Student: A leucine on one helix of the target, a MarR family transcriptional regulator from Hyphomonadaceae, lies at the heart of the site this minibinder covers.

The target sequence is: MPDTPPTQTFLQEFAVVTRKVRTLFDARVRKHEGMTQSRARLLLLLVRETRMTQGELATAMEVAGPTMARTIDSMEKAGLVAREVDVDDRRVRWVTLTDTAKKQARKVLDLSLTLQADVLKGISSEDIATTRRVLAAMIENVGEAEA

The starting binder is: NKFAEALRRLRRIARRMARQGGGSDESEEDYDEMLKALYAMAQGEADDEDVLELLREKEEKYA

This is the structural model for those sequences.
């Protein structure tokens, strides 16, 4: 074994970048009154979808169900989301954005787009496209390894 | 890169909307359309040139 560690492995580099990007996003979110990290991430998920179940949100946010329920409760109190019980399975709860959430959703989208531009500054479109292709291949390989 | 150009253009259009009395239903719908297009572009789910063309159309509309 050489005690001189090699440079970070390829996967360790991705982990570092991901953490640094997340930290920067969170710092910018904290500058906006009334906006938490959990709220911002949940708004981004719901902007894309008409609705999501509480379970789908918990999975996407990688948090336990009770933690997700508390975030949704807070947002419902703020008038940002509405909750509906599924008519066929009362254990299923649907979550949707309200019209009141529109302004906060726009702010979060702007923060996300600005973060994108800042993190990718000076990186060519060609390199970004190549990186996306590599990341997609890696995701596919992980899925195959899990099978 | 093209994403940075698209974002700069969106911000220019937003400033023009504000000068023209932004906040109408039409101007808000146009802004939402542009934001979603840029978000799709950022996700690699939209053609860069289609997004830039949309932004050119909106820039002309609010010139």
């Amino acid at each position: 074994m050489p005690d001189t560690p090699p440079t970070q492995t390829f996967l360790q580099e991705f982990a570092v970048v991901t953490r640094k990007v997340r930290t920067l996003f969170d710092a910018r979110v904290r500058k906006h009154e009334g906006m938490t990290q959990s709220r911002a991430r949940l708004l981004l998920l719901l902007v894309r979808e008409t609705r999501m179940t509480q379970g789908e949100l918990a999975t996407a946010m990688e948090v336990a169900g009770p933690t997700m329920a508390r975030t949704i409760d807070s947002m419902e109190k703020a008038g940002l989301v509405a909750r509906e019980v599924d008519v066929d399975d009362r254990r299923v709860r649907w979550v949707t954005l309200t019209d009141t959430a529109k302004k906060q959703a726009r702010k979060v989208l702007d923060l996300s787009l600005t973060l994108q531009a800042d993190v990718l500054k000076g990186i060519s479109s060609e390199d970004i496209a190549t990186t996306r292709r590599v990341l997609a291949a890696m995701i596919e390989n992980v899925g195959e390894a899990e099978a | 890169n093209k994403f940075a150009e698209a974002l700069r253009r969106l911000r220019r259009i937003a400033r023009r909307m504000a000068r023209q009395g932004g906040g109408s239903d039409e101007s808000e719908e146009d802004y939402d359309e542009m934001l979603k297009a840029l978000y799709a572009m950022a996700q690699g789910e939209a053609d860069d040139e289609d997004v830039l063309e949309l932004l050119r159309e909106k820039e002309e509309k609010y010139a």

How do they meet?

Tutor: Every structure and outcome here is computed, and none is measured. That leucine is target Leu113, surrounded by Phe3 and Leu7 of the binder's first helix and Leu38 and Tyr39 of its second. Binder Asn1 hydrogen-bonds to the backbone of target Leu120 and Ile123, while acidic binder residues pair with target Arg48 and Arg106. Each trial is compared with the reference, the best design so far.

Student: What does K2P/A42L do?

Tutor: It is inferior by the score, so the start remains the reference. Binder Lys2 originally grazes target Ser125, and Ala42 rests against target Gln116, its backbone hydrogen-bonding to Gln116 and Arg132. The variant cannot be placed reliably, so helix distortion by proline or crowding by leucine is only a guess.

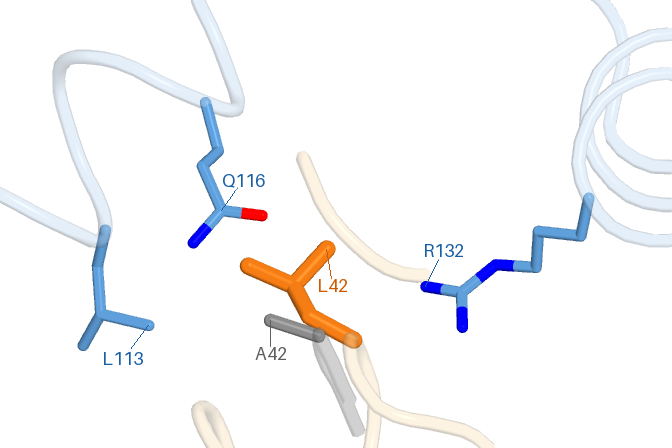
A42L is shown with target Leu113, Gln116 and Arg132, with the old side chain gray, the new one orange and target residues blue. Here and below, any dashes link polar atoms that lie close in one sampled model; the text follows the consensus of the predictions, so the two can differ.

Student: And A4V/L7Y?

Tutor: The modelled interaction gets much stronger, and this becomes the reference. Binder Leu7 meets only target Leu113, whereas Tyr7 also covers Thr114 and Ala117 and hydrogen-bonds to Thr114. Val4 brushes target Ala117, Leu120 and Lys121, where alanine has no lasting contact. Fuller coverage of this helix probably outweighs losses elsewhere, including binder Arg11's hydrogen bond to Thr114, but neither mutation can be credited alone.

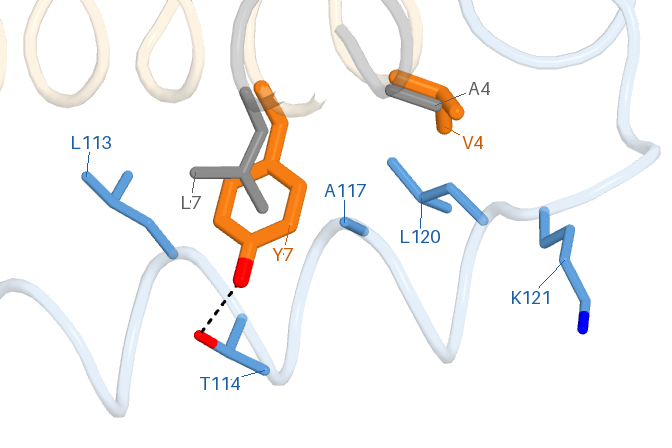
A4V/L7Y is shown with target Leu113, Thr114, Ala117, Leu120 and Lys121.

Student: How does F3Q/L35I fare?

Tutor: It is expected to hurt badly. Binder Phe3 lies across target Leu113, Gln116 and Ala117, while glutamine offers just a hydrogen bond to Gln116. Ile35 keeps target Leu109 but trades Arg106 for Asp110 and Leu113. Losing the ring's nonpolar surface is a plausible cause.

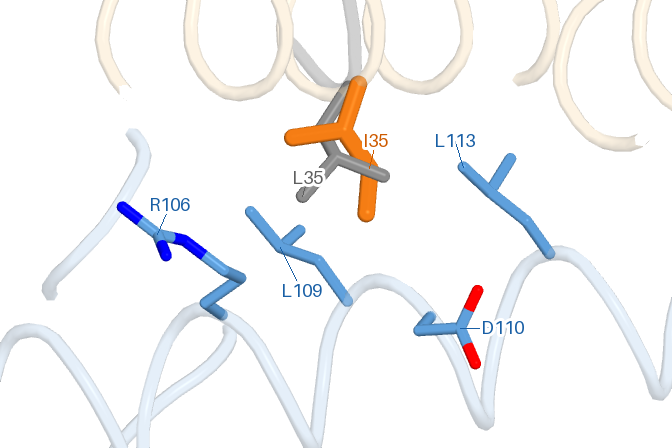
L35I appears beside target Arg106, Leu109, Asp110 and Leu113.

Student: What about R11K/Q43N?

Tutor: This pair is superior by the score and is carried forward. Binder Arg11 has no stable partner in the reference, but Lys11 forms a salt bridge with target Asp110. Asn43 leans on target Arg48 as glutamine does, and binder Tyr39 gains contact with target Leu44, including a hydrogen bond to its backbone. The charge pair and the tyrosine's fit may both contribute.

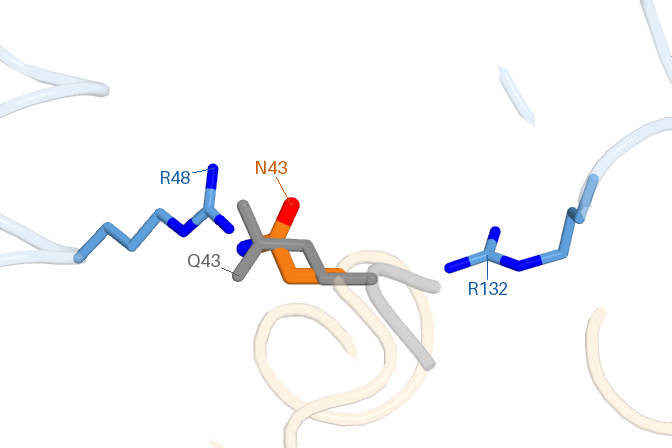
Q43N is drawn with target Arg48 and Arg132.

Student: What happens with F3N/L35N?

Tutor: The modelled interaction gets far weaker. In the reference, binder Phe3 covers the patch around target Leu113, and Leu35 meets target Arg106 and Leu109. Small polar asparagines presumably suit these surfaces poorly, though the variant has no trustworthy pose to inspect.

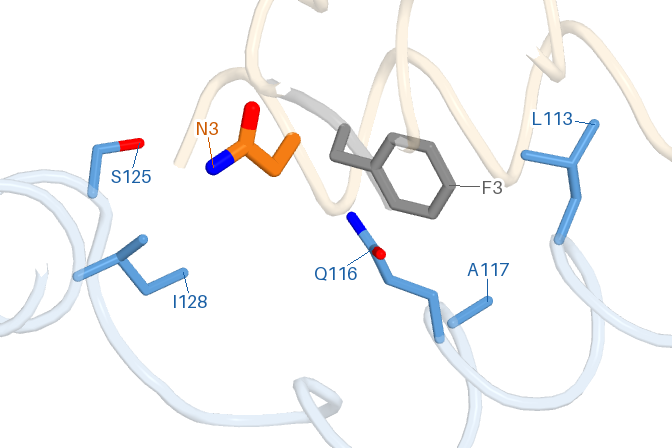
F3N, overlaid on the earlier design's pose, is shown with target Leu113, Gln116 and Ala117.

Student: And F3I/L38M?

Tutor: It is inferior by the score. Binder Met38 retains leucine's contact with target Leu113. Ile3 keeps target Gln116 and reaches Leu120 but leaves Leu113 and Ala117, while binder Val4 loses Leu120. This suggests that position 3 needs the ring's shape as well as its nonpolar character.

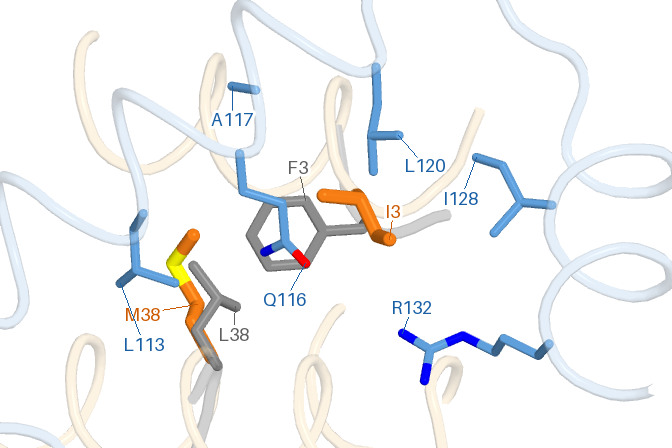
F3I/L38M is shown among target Leu113, Gln116, Ala117 and Leu120.

Student: Where does K11D/L35Y land?

Tutor: Far below the reference by the score. Binder Asp11 loses the salt bridge to target Asp110 and may repel it. Tyr35 keeps target Leu109 but leaves Arg106 and hydrogen-bonds to Asp110, while binder Tyr31 loses the bond it makes there in the reference. The tyrosines may compete for that carboxylate.

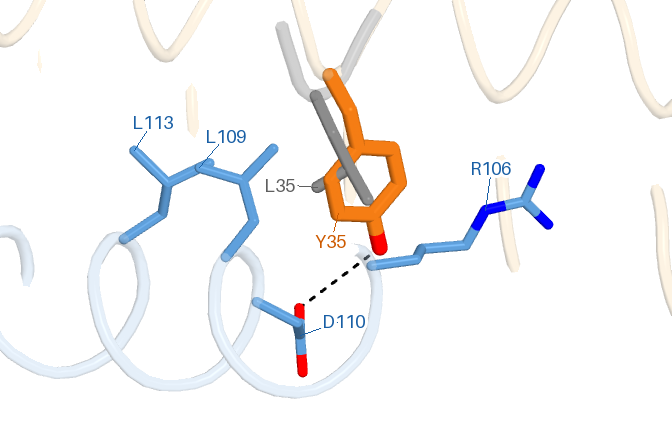
L35Y is drawn with target Arg106, Leu109, Asp110 and Leu113.

Student: What does Y7M/Y39W give?

Tutor: It is about level by the score, so the reference stays. Binder Met7 holds target Leu113 and Ala117 but releases Thr114, which binder Lys11 now hydrogen-bonds. Trp39 keeps target Leu44, Leu109 and Leu113 and adds Ser112, giving up Val47, Arg48 and the backbone bond. The gains may offset the losses.

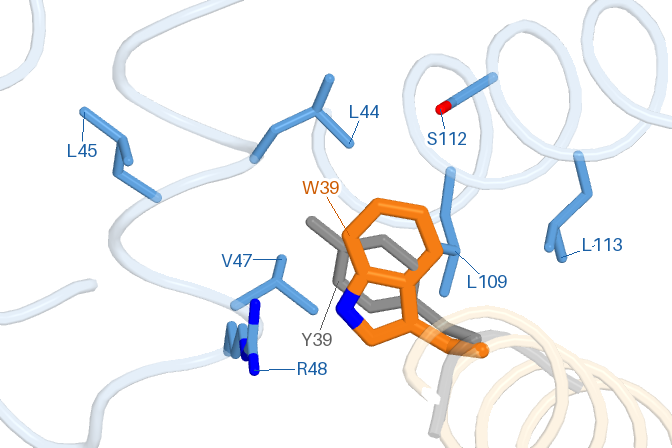
Y39W appears with target Leu44, Val47, Arg48, Leu109, Ser112 and Leu113.

Student: How about K2E/E45D?

Tutor: It is expected to help, and both mutations enter the reference. Binder Lys2's backbone hydrogen bond to target Ser125 gives way to a glancing contact from Glu2. Asp45 preserves the salt bridge with target Arg48 but no longer lies against it. These contacts don't explain the improvement.

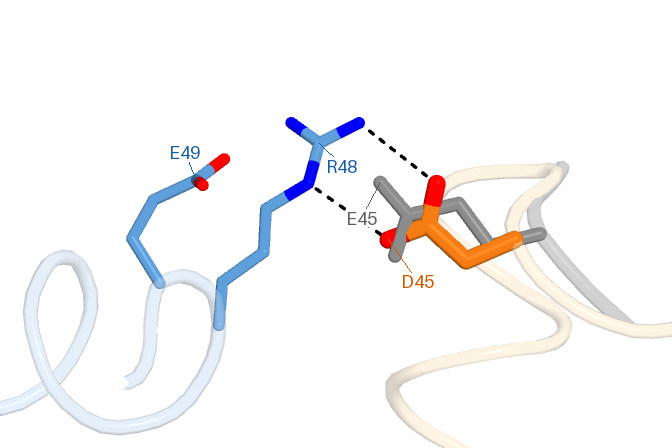
E45D is shown beside target Arg48 and Glu49.

Student: And E2L/E28D?

Tutor: The modelled interaction is essentially unchanged, and neither mutation is kept. Binder Leu2 regains the backbone bond to target Ser125, and Asp28 only skims target Arg106, like the glutamate before it. Both side chains seem peripheral.

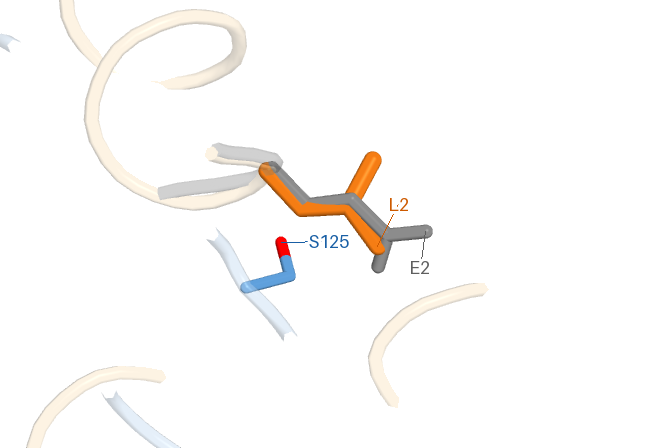
E2L is drawn with target Ser125.

Student: What comes of L35V/Y39W?

Tutor: The modelled interaction gets weaker. Binder Leu35 spans target Arg106, Leu109 and Leu113, but the shorter valine reaches only Leu109. Trp39 adds target Ser112 while losing Val47, Arg48, Leu113 and the bond to Leu44. Tryptophan's earlier appearance in a level trial casts suspicion on valine, although the accompanying residues differ.

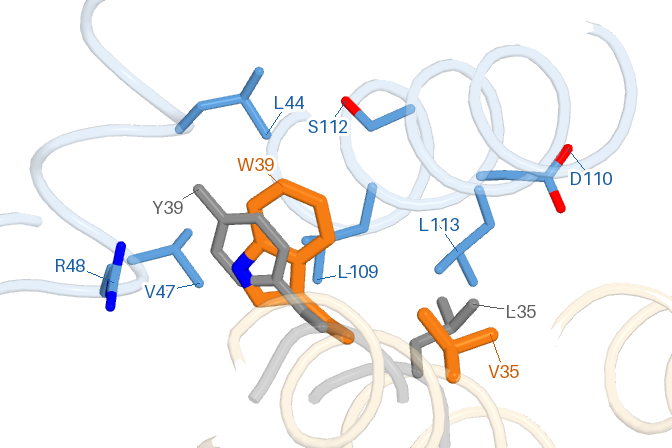
L35V/Y39W is shown with target Leu44, Val47, Arg48, Leu109, Ser112 and Leu113.

Student: What about N1H/Y31F?

Tutor: That is far inferior by the score. Binder Asn1 bonds to the backbone of target Leu120 and Ile123 and touches Ser125 and Ile128; histidine retains only Ile128. Phe31 still meets target Arg106 but lacks the hydroxyl that bonds to Asp110. Both mutations remove hydrogen bonds, so either could be responsible.

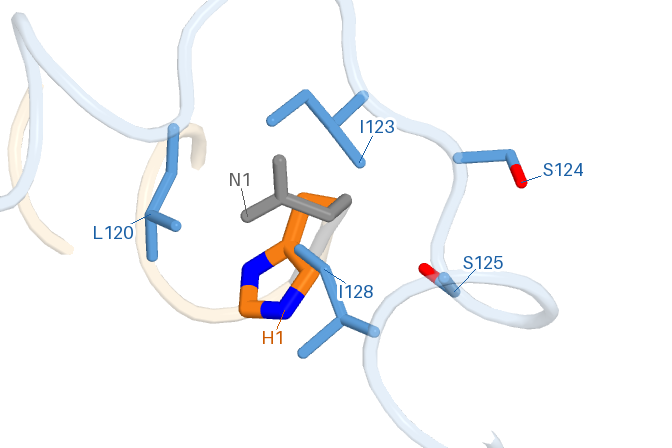
N1H appears with target Leu120, Ile123, Ser125 and Ile128.

Student: And V4W/Y31Q?

Tutor: It is expected to hurt considerably. Binder Val4 touches target Ala117 and Leu120, whereas tryptophan meets only Ala117, perhaps being too bulky to settle there. Gln31 stays against target Arg106 but, although polar, does not reproduce tyrosine's bond to Asp110.

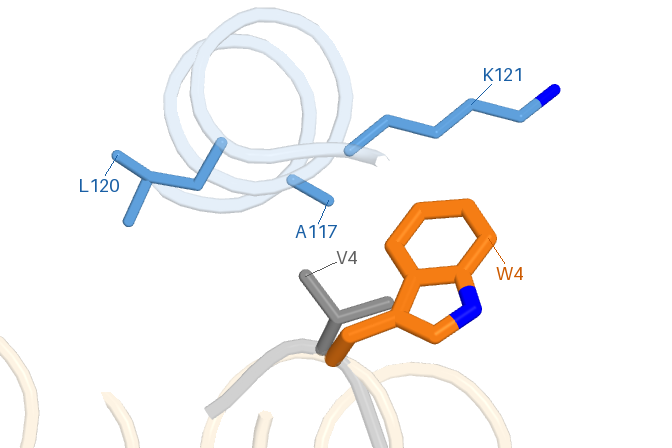
V4W is drawn with target Ala117, Leu120 and Lys121.

Student: How does N1Y/Y7L compare?

Tutor: By the score, it is inferior. Binder Tyr1 rearranges asparagine's contacts, touching target Leu120 and Ile128, pairing backbone to backbone with Ile123 and hydrogen-bonding to Arg132. Leu7 retreats to target Leu113, abandoning Thr114 and Ala117. The new contacts at the terminus apparently cannot make up for what is lost.

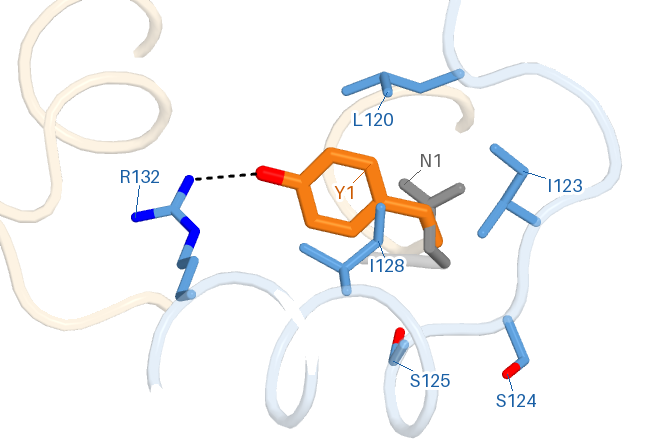
N1Y is shown with target Leu120, Ile123, Ile128 and Arg132.

Student: What does F3Y/Y39F do?

Tutor: It roughly ties by the score, leaving the reference in place. Binder Tyr3 keeps phenylalanine's contacts and adds a hydrogen bond to the backbone of target Leu113. Phe39 loses the bond to target Leu44 but keeps all its packing. The rings may matter more than the hydroxyls, or opposing effects may cancel.

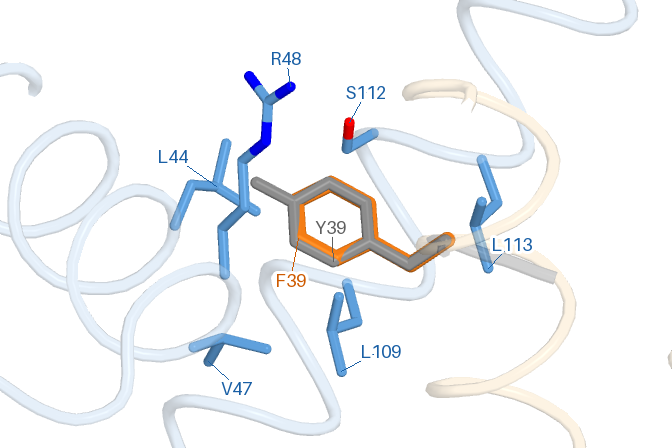
Y39F appears among target Leu44, Val47, Arg48, Leu109 and Leu113.

Student: And V4A/Y31I?

Tutor: The modelled interaction gets much weaker. Binder Ala4 falls short of target Ala117 and Leu120. Ile31 hardly reaches target Arg106 and cannot hydrogen-bond to Asp110, and binder Lys11 loses its salt bridge there too. Nonpolar coverage and the polar network both seem to suffer.

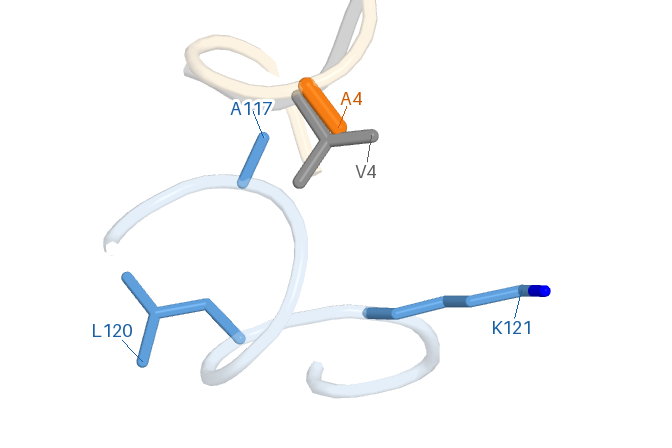
V4A is shown with target Ala117, Leu120 and Lys121.

Student: What happens with Y39L/L52F?

Tutor: The pair is expected to hurt. Binder Tyr39 links target Leu44, Val47 and Arg48 with Leu109 and Leu113, while leucine touches only Leu109. Position 52, on the binder's third helix, has no persistent target contact either way. The lost reach at 39 is the likelier cause, though an effect on the fold is possible.

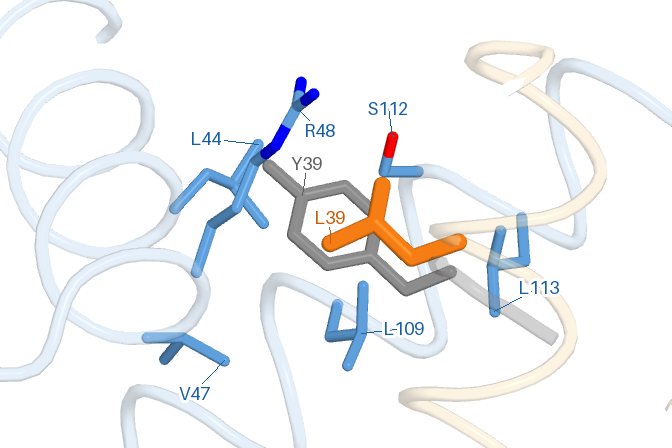
Y39L is drawn with target Leu44, Val47, Arg48, Leu109 and Leu113.

Student: How about E2D/F3L?

Tutor: It comes out inferior by the score. Binder Asp2 gains a backbone bond to target Ser125, but Leu3 keeps only target Gln116, losing Leu113 and Ala117. As with isoleucine, an aliphatic side chain seems a poor substitute for the flat ring.

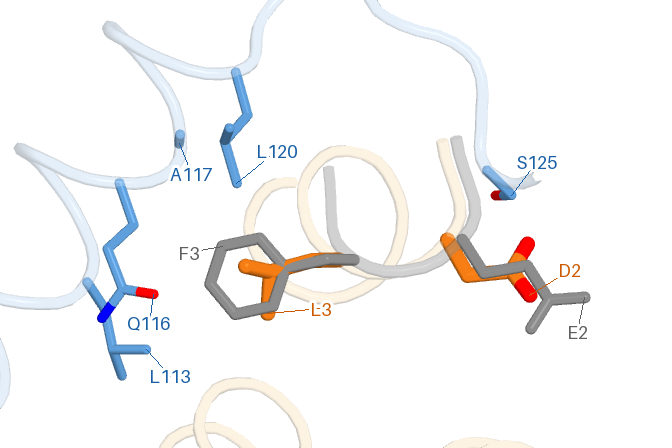
E2D/F3L is shown with target Leu113, Gln116, Ala117 and Ser125.

Student: And N1V/Y39M?

Tutor: The modelled interaction gets far weaker. Binder Val1 touches only target Ser124 and has no side-chain amide to bond with the target backbone. Met39 keeps target Val47, Arg48 and Leu109 but loses Leu44 and Leu113. Both losses probably contribute.

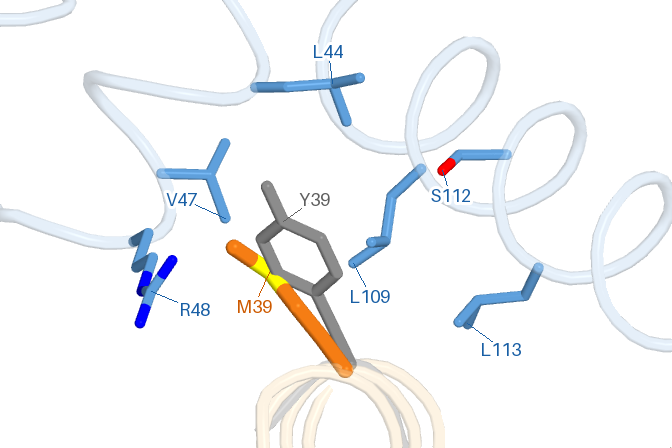
Y39M appears with target Leu44, Val47, Arg48, Leu109 and Leu113.

Student: Which design is best overall?

Tutor: The one carrying K2E/A4V/L7Y/R11K/Q43N/E45D. It is far superior to the start by the score, and its interface is predicted with confidence.

Its sequence is: NEFVEAYRRLKRIARRMARQGGGSDESEEDYDEMLKALYAMANGDADDEDVLELLREKEEKYA

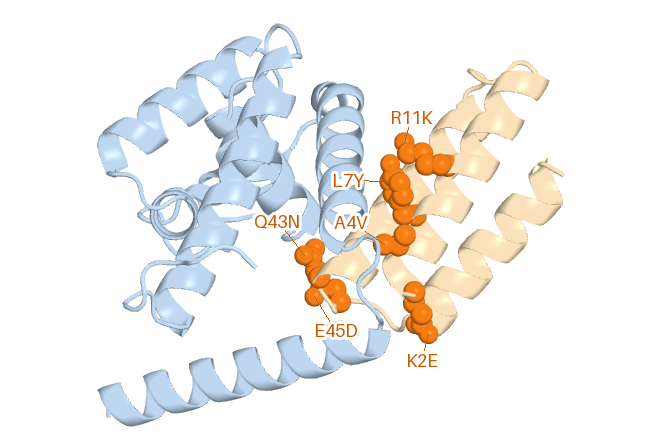
The whole final complex shows the target in pale blue and the binder in pale orange, with side chains that differ from the start as orange spheres.

Student: So what does this target want from a binder?

Tutor: The predictions favor a broad nonpolar face around target Leu113, edged with polar contacts. Since the mutations come in pairs, preferences at single positions are inferences.

On the binder's first helix, they favor phenylalanine or tyrosine at 3, a compact valine at 4 against target Ala117 and Leu120, and a side chain at 7 that spans target Leu113 and Ala117, as tyrosine and methionine do. On the second, they favor leucines at 35 and 38 and an aromatic ring at 39 reaching from target Leu44 to Leu109.

At the rim, they favor binder Asn1 against the target backbone, binder Lys11 and Tyr31 sharing target Asp110, and binder Asp32 and Asp45 paired with target Arg106 and Arg48 respectively, with binder Asn43 also beside Arg48.

They disfavor designs that remove the binder's ring at 3 or 39, replace Asn1, Val4, Tyr31 or Leu35, or put an acid at 11. An added hydrogen bond is not expected to help much when it costs the packing or polar contacts already in place.